A tryptophan lay within the largely helical site on this target, a tetratricopeptide repeat protein from Bacteroidales, among a mixture of nonpolar and charged side chains. The binder was an antibody Fv. No measurements were involved: every structure and outcome here was predicted.

Target sequence: MKERIRNLLSTERADEAIAELDAFRNAGGSMDDELFYLLGNAWRKKGNWQMAMNNYLEAVHLNPGSPAQQALDIANEILDFYNKDMYNQ

Starting Fv: VH: QVELVQSGAEVKKPGESLKISCKGSGYNIDNRWFGWVRQAPGKGLEWMGIIALGNGRTRYSPSFQGQVTISADKSISTAYLQWSSLKASDTAMYYCATFNDRLFAAEYWGQGTLVTVSS VL: DIALTQPASVSGSPGQSITISCTGTSSDPGRRIIVSWYQQHPGKAPKLMIYDNILRPSGVSNRFSGSKSGNTASLTISGLQAEDEADYYCSSVDLRGTFLVFGGGTKLTVL

Folding the sequences together gives this model.
């Protein structure tokens, strides 16, 4: 399943990746840190920063060594950059 | 599809000023972040700094802070890199690139502007 | 700050697979990095080949693959072709430094 999700993300099919991960979780599947990281990446590709960061937090909770920690830090900096300039339009 | 077109090659003398440009076109270009990258002859890539085209906010690499000015003109989707006084050590290829915040990477690159500074 | 270390050169024969390494160090030990890879032919602009450690942008051949183990990222090129002869750079976001940092580059020679 992880390889399939990675392939969907590589081919600009983030919506399908999210649907498959949601279906897996809703069917009682166990989400590990890597699946949460992949789900976070899928939401990031769609530009939904809140959903991306929520999933990165779950990944870091399960594995403090996850690359989701760097992704979370970068996302926070990006959002700070945008938020400080929300006055302009 | 995004395209970046840079201004042409420059031959300058030490002490002269210079402003080079990078014009962007394509999907959502006005909300993109433009970075400048230096590559000295035979050397690697060095990140110089970035500008958010939509709001003009900049962030410089520490080694380039105070050495160059990065600016933009949003009305023509163009970023600029400029020197007030060129040095021979500024001889390099200069690329612009768009940073894609969803990829955490420099996604699209201009063709480069060769700047040669010699007596 | 993040520093990225690459071998200066690697070589391979047509049809073989080769791997280019990129080892990251950080002023904040234990922090894992997210790596991208760029290909640069002589006189040309770099081209993004891999992002998020493993993902290929649209239009990049599946002969290029990324992987990561610990703080070492790898770019693997399978079915090596003469056109793959280029310089390859790894990169990461460095929020405490230059914003985007590059490794020193690896020259790939196809023999």
């Amino acid at each position: 399943m992880k390889e399939r999700i990675r392939n969907l993300l590589s081919t600009e099919r983030a919506d399908e990746a999210i649907a498959e991960l949601d279906a897996f979780r809703n069917a009682g599947g166990s989400m590990d840190d890597e699946l949460f990281y992949l789900l976070g990446n899928a939401w990031r590709k769609k530009g939904n920063w809140q959903m991306a960061m929520n999933n990165y937090l779950e990944a870091v909770h399960l594995n403090p060594g996850s690359p989701a920690q760097q992704a979370l830090d970068i996302a926070n900096e990006i959002l700070d950059f945008y938020n400080k300039d929300m006055y302009n339009q | 599809q995004v395209e970046l077109v840079q201004s042409g090659a420059e031959v300058k003398k030490p002490g002269e000023s210079l402003k080079i440009s990078c014009k962007g076109s394509g999907y959502n270009i006005d909300n993109r972040w433009f970075g400048w990258v230096r590559q000295a002859p035979g050397k690697g890539l060095e990140w110089m700094g970035i500008i958010a085209l939509g709001n003009g906010r900049t962030r410089y690499s520490p080694s380039f802070q105070g050495q160059v000015t990065i600016s933009a003109d949003k009305s023509i989707s163009t970023a600029y890199l400029q020197w007030s006084s060129l040095k021979a050590s500024d001889t390099a290829m200069y690329y612009c690139a768009t940073f894609n915040d969803r990829l955490f990477a420099a996604e699209y690159w201009g063709q480069g502007t060769l700047v040669t500074v010699s007596s | 700050d993040i520093a990225l270390t690459q071998p200066a050169s690697v070589s391979g024969s047509p049809g073989q697979s080769i791997t280019i390494s990129c080892t990251g160090t950080s002023s904040d030990p234990g922090r894992r990095i997210i790596v991208s890879w760029y290909q640069q032919h002589p006189g040309k602009a770099p081209k993004l080949m891999i992002y998020d450690n493993i993902l290929r942008p649209s239009g990049v051949s599946n002969r290029f693959s990324g992987s990561k183990s610990g703080n070492t990222a790898s770019l693997t090129i399978s079915g090596l072709q003469a056109e793959d002869e280029a310089d390859y750079y790894c990169s990461s976001v460095d929020l405490r430094g230059t914003f985007l940092v590059f490794g020193g580059g690896t020259k790939l020679t196809v023999l």

H: and L: mark the binder's heavy and light chains, and unprefixed residues belong to the target. Numbering is sequential along each chain.

## Trial 1: H:52 and H:103

The variant with A to E at position H:52 and L to M at H:103 showed a loss in predicted affinity. In CDR-H2, alanine had rested against F81, whereas glutamate lay against Y82. Methionine in CDR-H3 gave up leucine's faint contact with R44 and K45. A charge beside the aromatic rings was plausibly the greater cost.

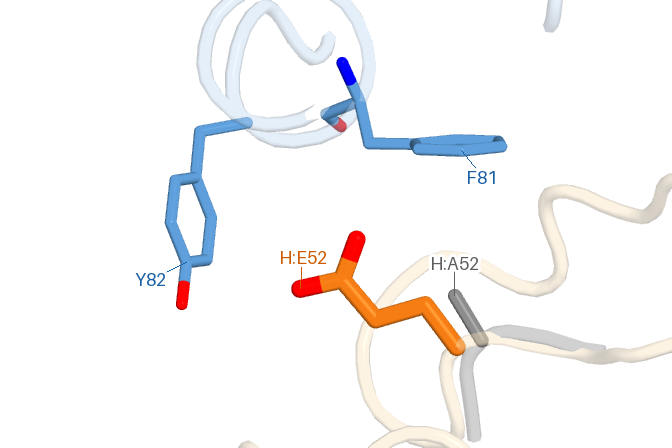
A to E at H:52 beside F81 and Y82, with the old side chain gray, the new one orange and target residues blue. In every panel, a dashed line is a polar contact in that particular model; the text goes by what most predictions agree on, which may be fewer bonds.

## Trial 2: H:59 and H:104

Versus the incumbent, still the starting design, R to Y at position H:59 with F to E at H:104 was predicted to bind far worse. H:R59 had formed a salt bridge with E77, and H:F104 had nestled among R44, W49, A71, I74 and I78. No reliable pose emerged, but a carboxylate would likely suit that mostly nonpolar pocket poorly.

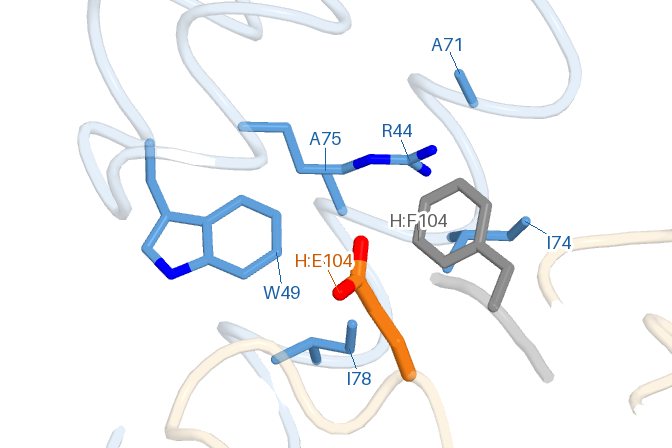
F to E at H:104, with R44, W49, A71, I74 and I78.

## Trial 3: H:57, H:102 and L:52

Our model estimated that R to L at position H:57, R to Y at H:102 and D to G at L:52 together greatly diminished binding. The arginines had hydrogen-bonded to the backbones of F81 and K45, respectively, and L:D52 had paired with R44. Losing these polar links may have mattered, though the variant could not be placed with confidence.

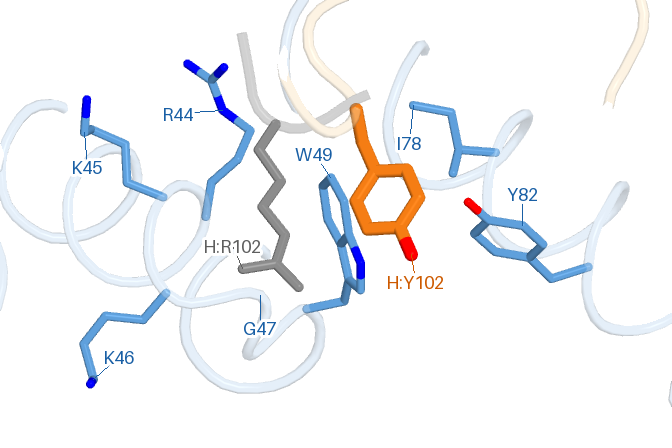
R to Y at H:102 near R44, K45 and W49, with the variant superimposed on the earlier design's pose.

## Trial 4: H:52, L:51 and L:55

Predicted affinity following A to G at position H:52, Y to N at L:51 and L to F at L:55 turned out lower. Glycine lost contact with F81, and the shorter asparagine lacked the framework tyrosine's hydrogen bond to K45. Phenylalanine kept L9 but exchanged S10 for K45. Hydrogen bonds from H:R102 to K45 and L:S92 to Q70 also disappeared, suggesting a general loosening.

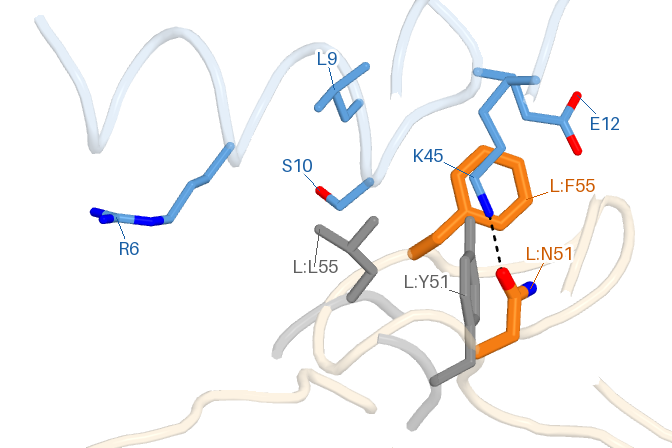
L to F at L:55 and Y to N at L:51, with L9, S10 and K45.

## Trial 5: H:103 and L:92

With L to R at position H:103 and S to G at L:92 in place, modelled binding fell sharply. Leucine had only grazed R44 and K45, while the CDR-L3 serine had hydrogen-bonded to Q70. Charge repulsion and the missing hydroxyl were both possible causes, with no dependable pose to distinguish them.

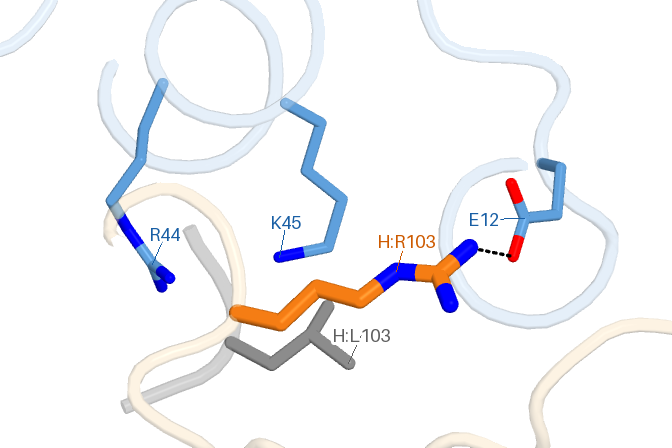
L to R at H:103, with E12, R44 and K45.

## Trial 6: H:101, H:102 and L:95

The variant combining D to R at position H:101, R to K at H:102 and L to D at L:95 lost predicted affinity. H:R101 retained I78 but not W49. H:K102 kept its backbone hydrogen bond to R44 but lost the bond to K45. Leucine at L:95 had lain across D73, I74 and E77; aspartate only brushed E77, perhaps repelled by this acidic stretch.

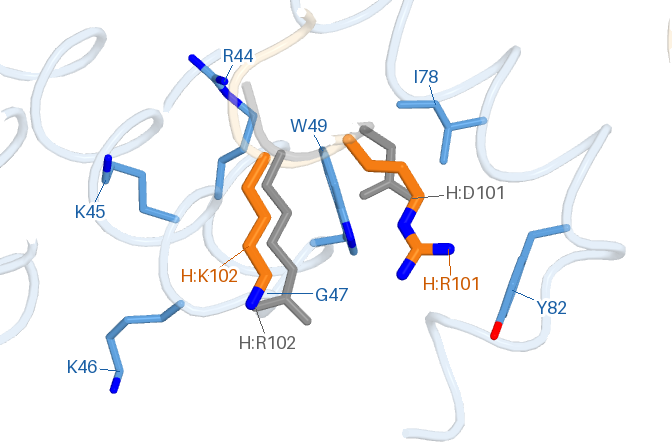
R to K at H:102 and D to R at H:101, with R44, K45, W49 and I78.

## Trial 7: H:101 and L:31

Against the incumbent, D to V at position H:101 with R to N at L:31 was expected to bind about equally well. Valine kept W49 and I78 and added Y82, which H:W33 stopped touching. Asparagine in CDR-L1 surrendered the salt bridge to D73. A nonpolar gain may have offset an electrostatic loss. Neither substitution was kept.

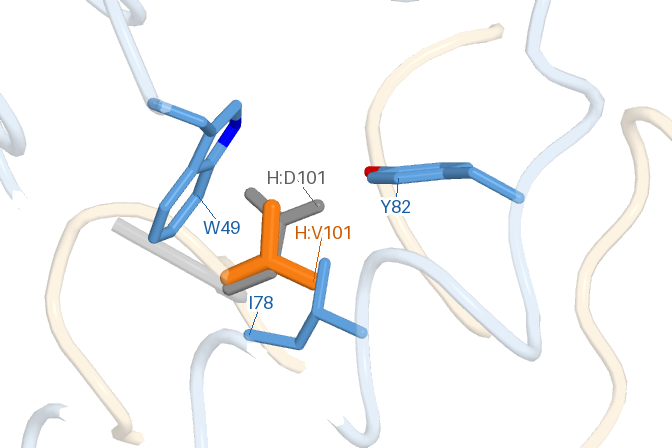
D to V at H:101, with W49, I78 and Y82.

## Trial 8: H:33, H:102 and L:95

Our model estimated that W to F at position H:33, R to L at H:102 and L to T at L:95 boosted binding. Phenylalanine in CDR-H1 preserved contact with I78, F81 and Y82, as threonine did with D73, I74 and E77. H:L102 kept the backbone bond to R44 but left K45 and G47 for W49, a plausible partner for a hydrophobic side chain.

Elsewhere, H:A52 reached Y82, L:R31 reached Q69 and H:D101 formed a salt bridge with K84. No substitution could be credited alone, and all three entered the new incumbent.

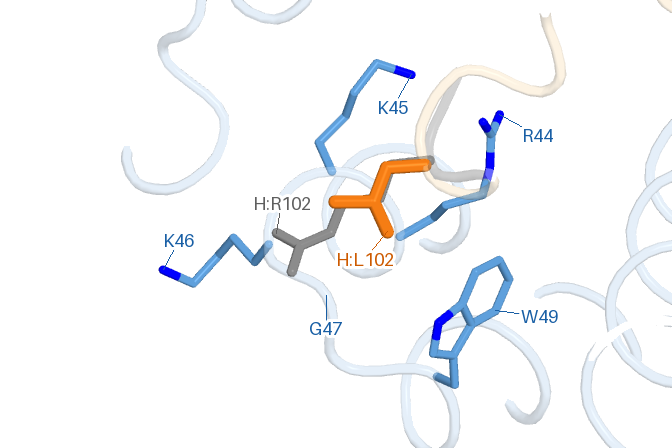
R to L at H:102, with R44, K45, G47 and W49.

## Trial 9: H:51, H:104 and L:31

Computed affinity after I to Y at position H:51, F to E at H:104 and R to T at L:31 came out far lower. H:I51 had scarcely met F81, but H:F104 had occupied the W49 pocket and L:R31 had paired with D73. As in trial 2, glutamate at H:104 came with no trustworthy pose, making it the leading suspect.

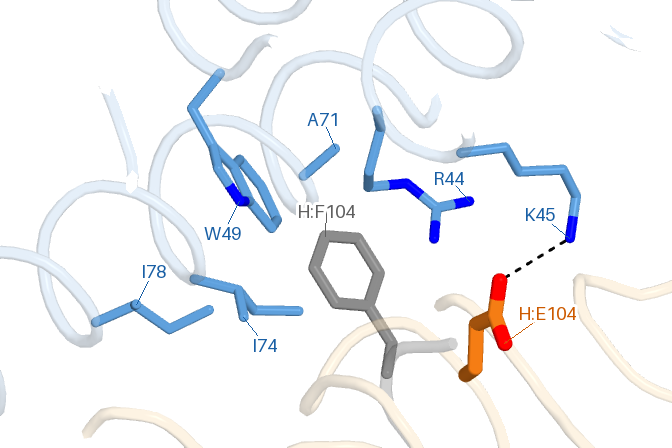
F to E at H:104, with R44, W49, A71 and I74.

## Trial 10: H:104 and L:32

With F to W at position H:104 and R to L at L:32, predicted binding fell. Tryptophan kept the pocket contacts and added A75 and I78. Leucine, however, lost the arginine's contact with P67 and its backbone-to-backbone hydrogen bond with G65. L:I34 also lost its backbone bond to Q70. Disruption of CDR-L1 apparently outweighed the gains, which included a hydrogen bond from H:N31 to Y82.

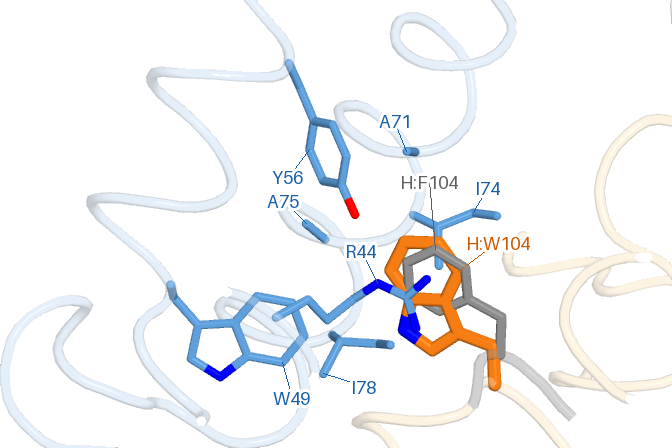
F to W at H:104, with W49, I74, A75 and I78.

## Trial 11: L:30 and L:55

The variant carrying G to T at position L:30 and L to N at L:55 showed a large loss in modelled affinity. Asparagine abandoned leucine's packing against L9 and S10 and merely skimmed R6. Threonine lost glycine's slight contact with G65, while L:R32 switched its backbone bond from G65 to Q70. Lost nonpolar packing and a reshaped loop could both have contributed.

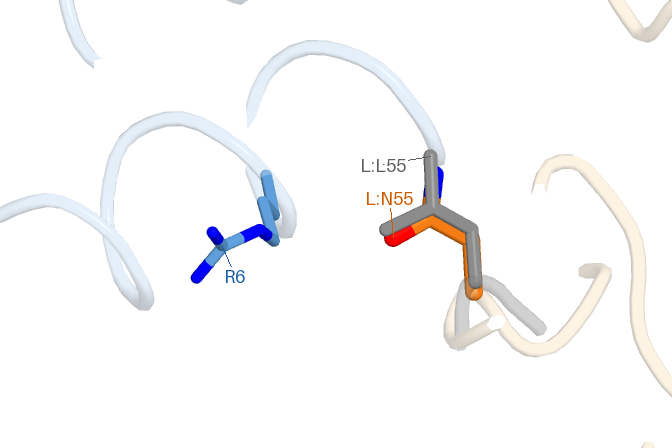
L to N at L:55 near R6, with the old binder superimposed on the new pose.

## Trial 12: H:52 and H:101

Versus the incumbent, A to L at position H:52 with D to I at H:101 was predicted to bind better. Leucine still met F81 and Y82, and isoleucine still met W49 and I78, although the K84 salt bridge and the H:F33 contact with I78 vanished. Larger aliphatic side chains probably covered these hydrophobic surfaces more fully. Both were carried forward.

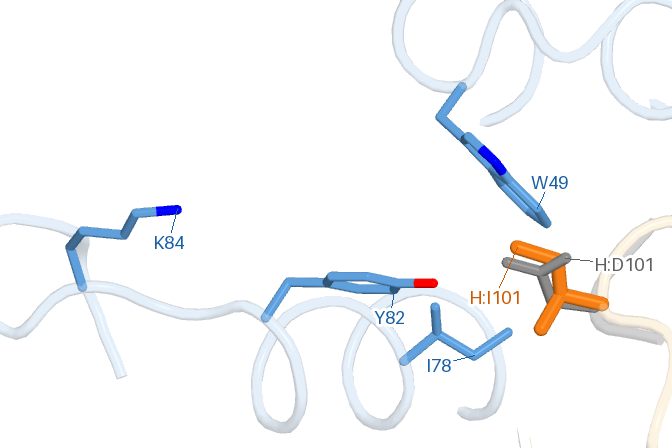
D to I at H:101, with W49, I78, Y82 and K84.

## Trial 13: H:59 and L:52

By our model's estimate, R to H at position H:59 and D to Y at L:52 severely weakened binding. H:R59 had paired with E77 and touched F81, while L:D52 had bridged to R44 and K45. The variant's pose was uncertain, but largely neutral replacements would not be expected to sustain those salt bridges.

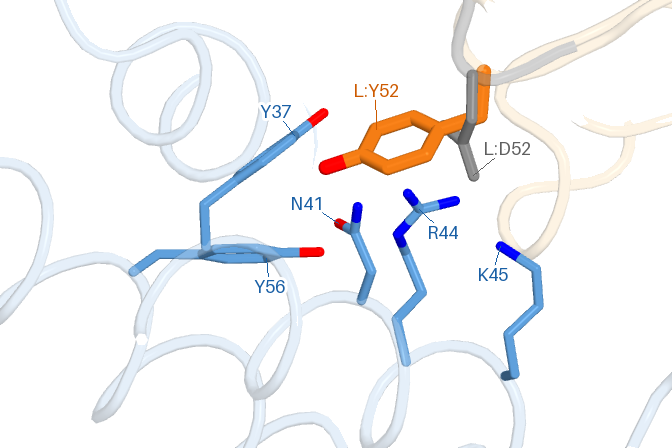
D to Y at L:52 near N41, R44 and K45, with the variant superimposed on the earlier design's pose.

## Trial 14: H:57, H:58 and L:95

Predicted affinity following R to Y at position H:57, T to V at H:58 and T to R at L:95 was much lower. Tyrosine kept F81 and reached K84 but lost a hydrogen bond to the D80 backbone. Valine lost a marginal F81 contact. L:R95 gained a salt bridge with D73 while leaving I74 and E77, and L:R32 lost its bond to G65. The new charge pair seemingly could not repay these losses.

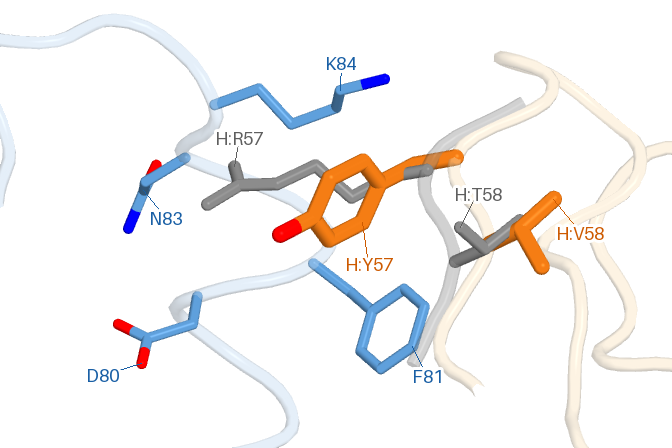
R to Y at H:57 and T to V at H:58, with D80, F81 and K84.

## Trial 15: H:57 and L:51

With R to T at position H:57 and Y to T at L:51 in place, computed binding rose. H:T57 kept F81 and traded the D80 bond for contact with K84. L:T51 hardly reached K45, where tyrosine had rested, but H:L102 gained a backbone hydrogen bond to that lysine. Tyrosine at H:57 had touched the same residues in trial 14, so those contacts alone did not explain the gain. Both substitutions were kept.

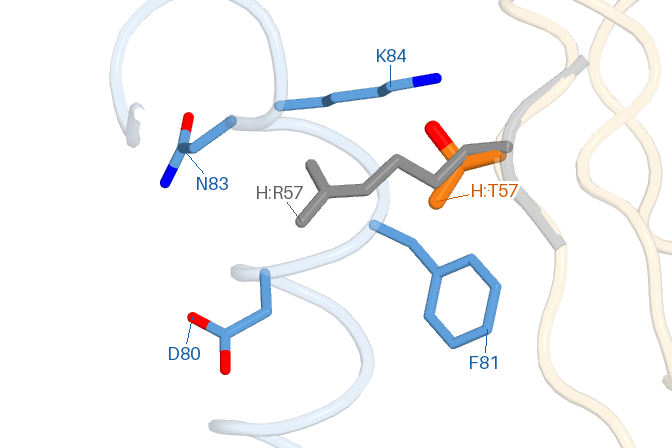
R to T at H:57, with D80, F81 and K84.

## What the predictions favored

The best design combined the substitutions of trials 8, 12 and 15 and was predicted to bind far better than the start, with a confidently modelled interface.

Final Fv: VH: QVELVQSGAEVKKPGESLKISCKGSGYNIDNRFFGWVRQAPGKGLEWMGIILLGNGTTRYSPSFQGQVTISADKSISTAYLQWSSLKASDTAMYYCATFNILLFAAEYWGQGTLVTVSS VL: DIALTQPASVSGSPGQSITISCTGTSSDPGRRIIVSWYQQHPGKAPKLMITDNILRPSGVSNRFSGSKSGNTASLTISGLQAEDEADYYCSSVDTRGTFLVFGGGTKLTVL

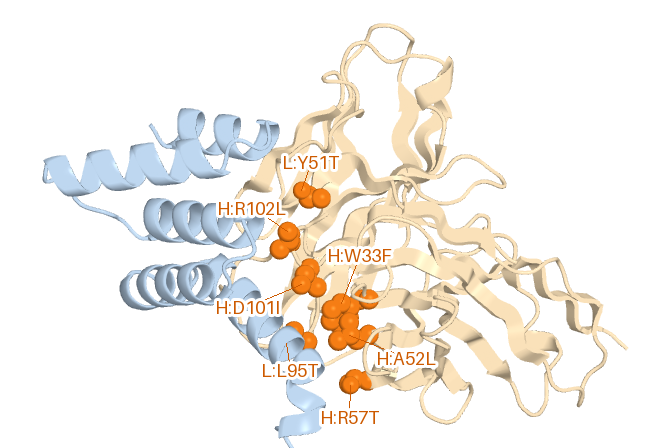
The final complex, with the target pale blue, the binder pale orange and side chains that differ from the start as orange spheres.

Because substitutions always came in groups, preferences at single positions remained inferences. The predictions favored a hydrophobic heavy-chain surface: H:F33 and H:L52 against F81 and Y82, and H:I101, H:L102 and H:F104 around W49. Around it they favored complementary charges, with H:R59 facing E77, L:D52 facing R44 and K45 and, less certainly, L:R31 facing D73. They also favored leucine at L:55 against L9, compact threonines at H:57, L:51 and L:95, and intact hydrogen bonds from L:R32 to G65 and from L:I34 and L:S92 to Q70.

The choices to avoid, on these predictions, were glutamate at H:104 or H:52, a charged residue at L:95, removal of the salt bridges at H:59 and L:52, and substitutions that pulled CDR-L1 away from G65 and P67.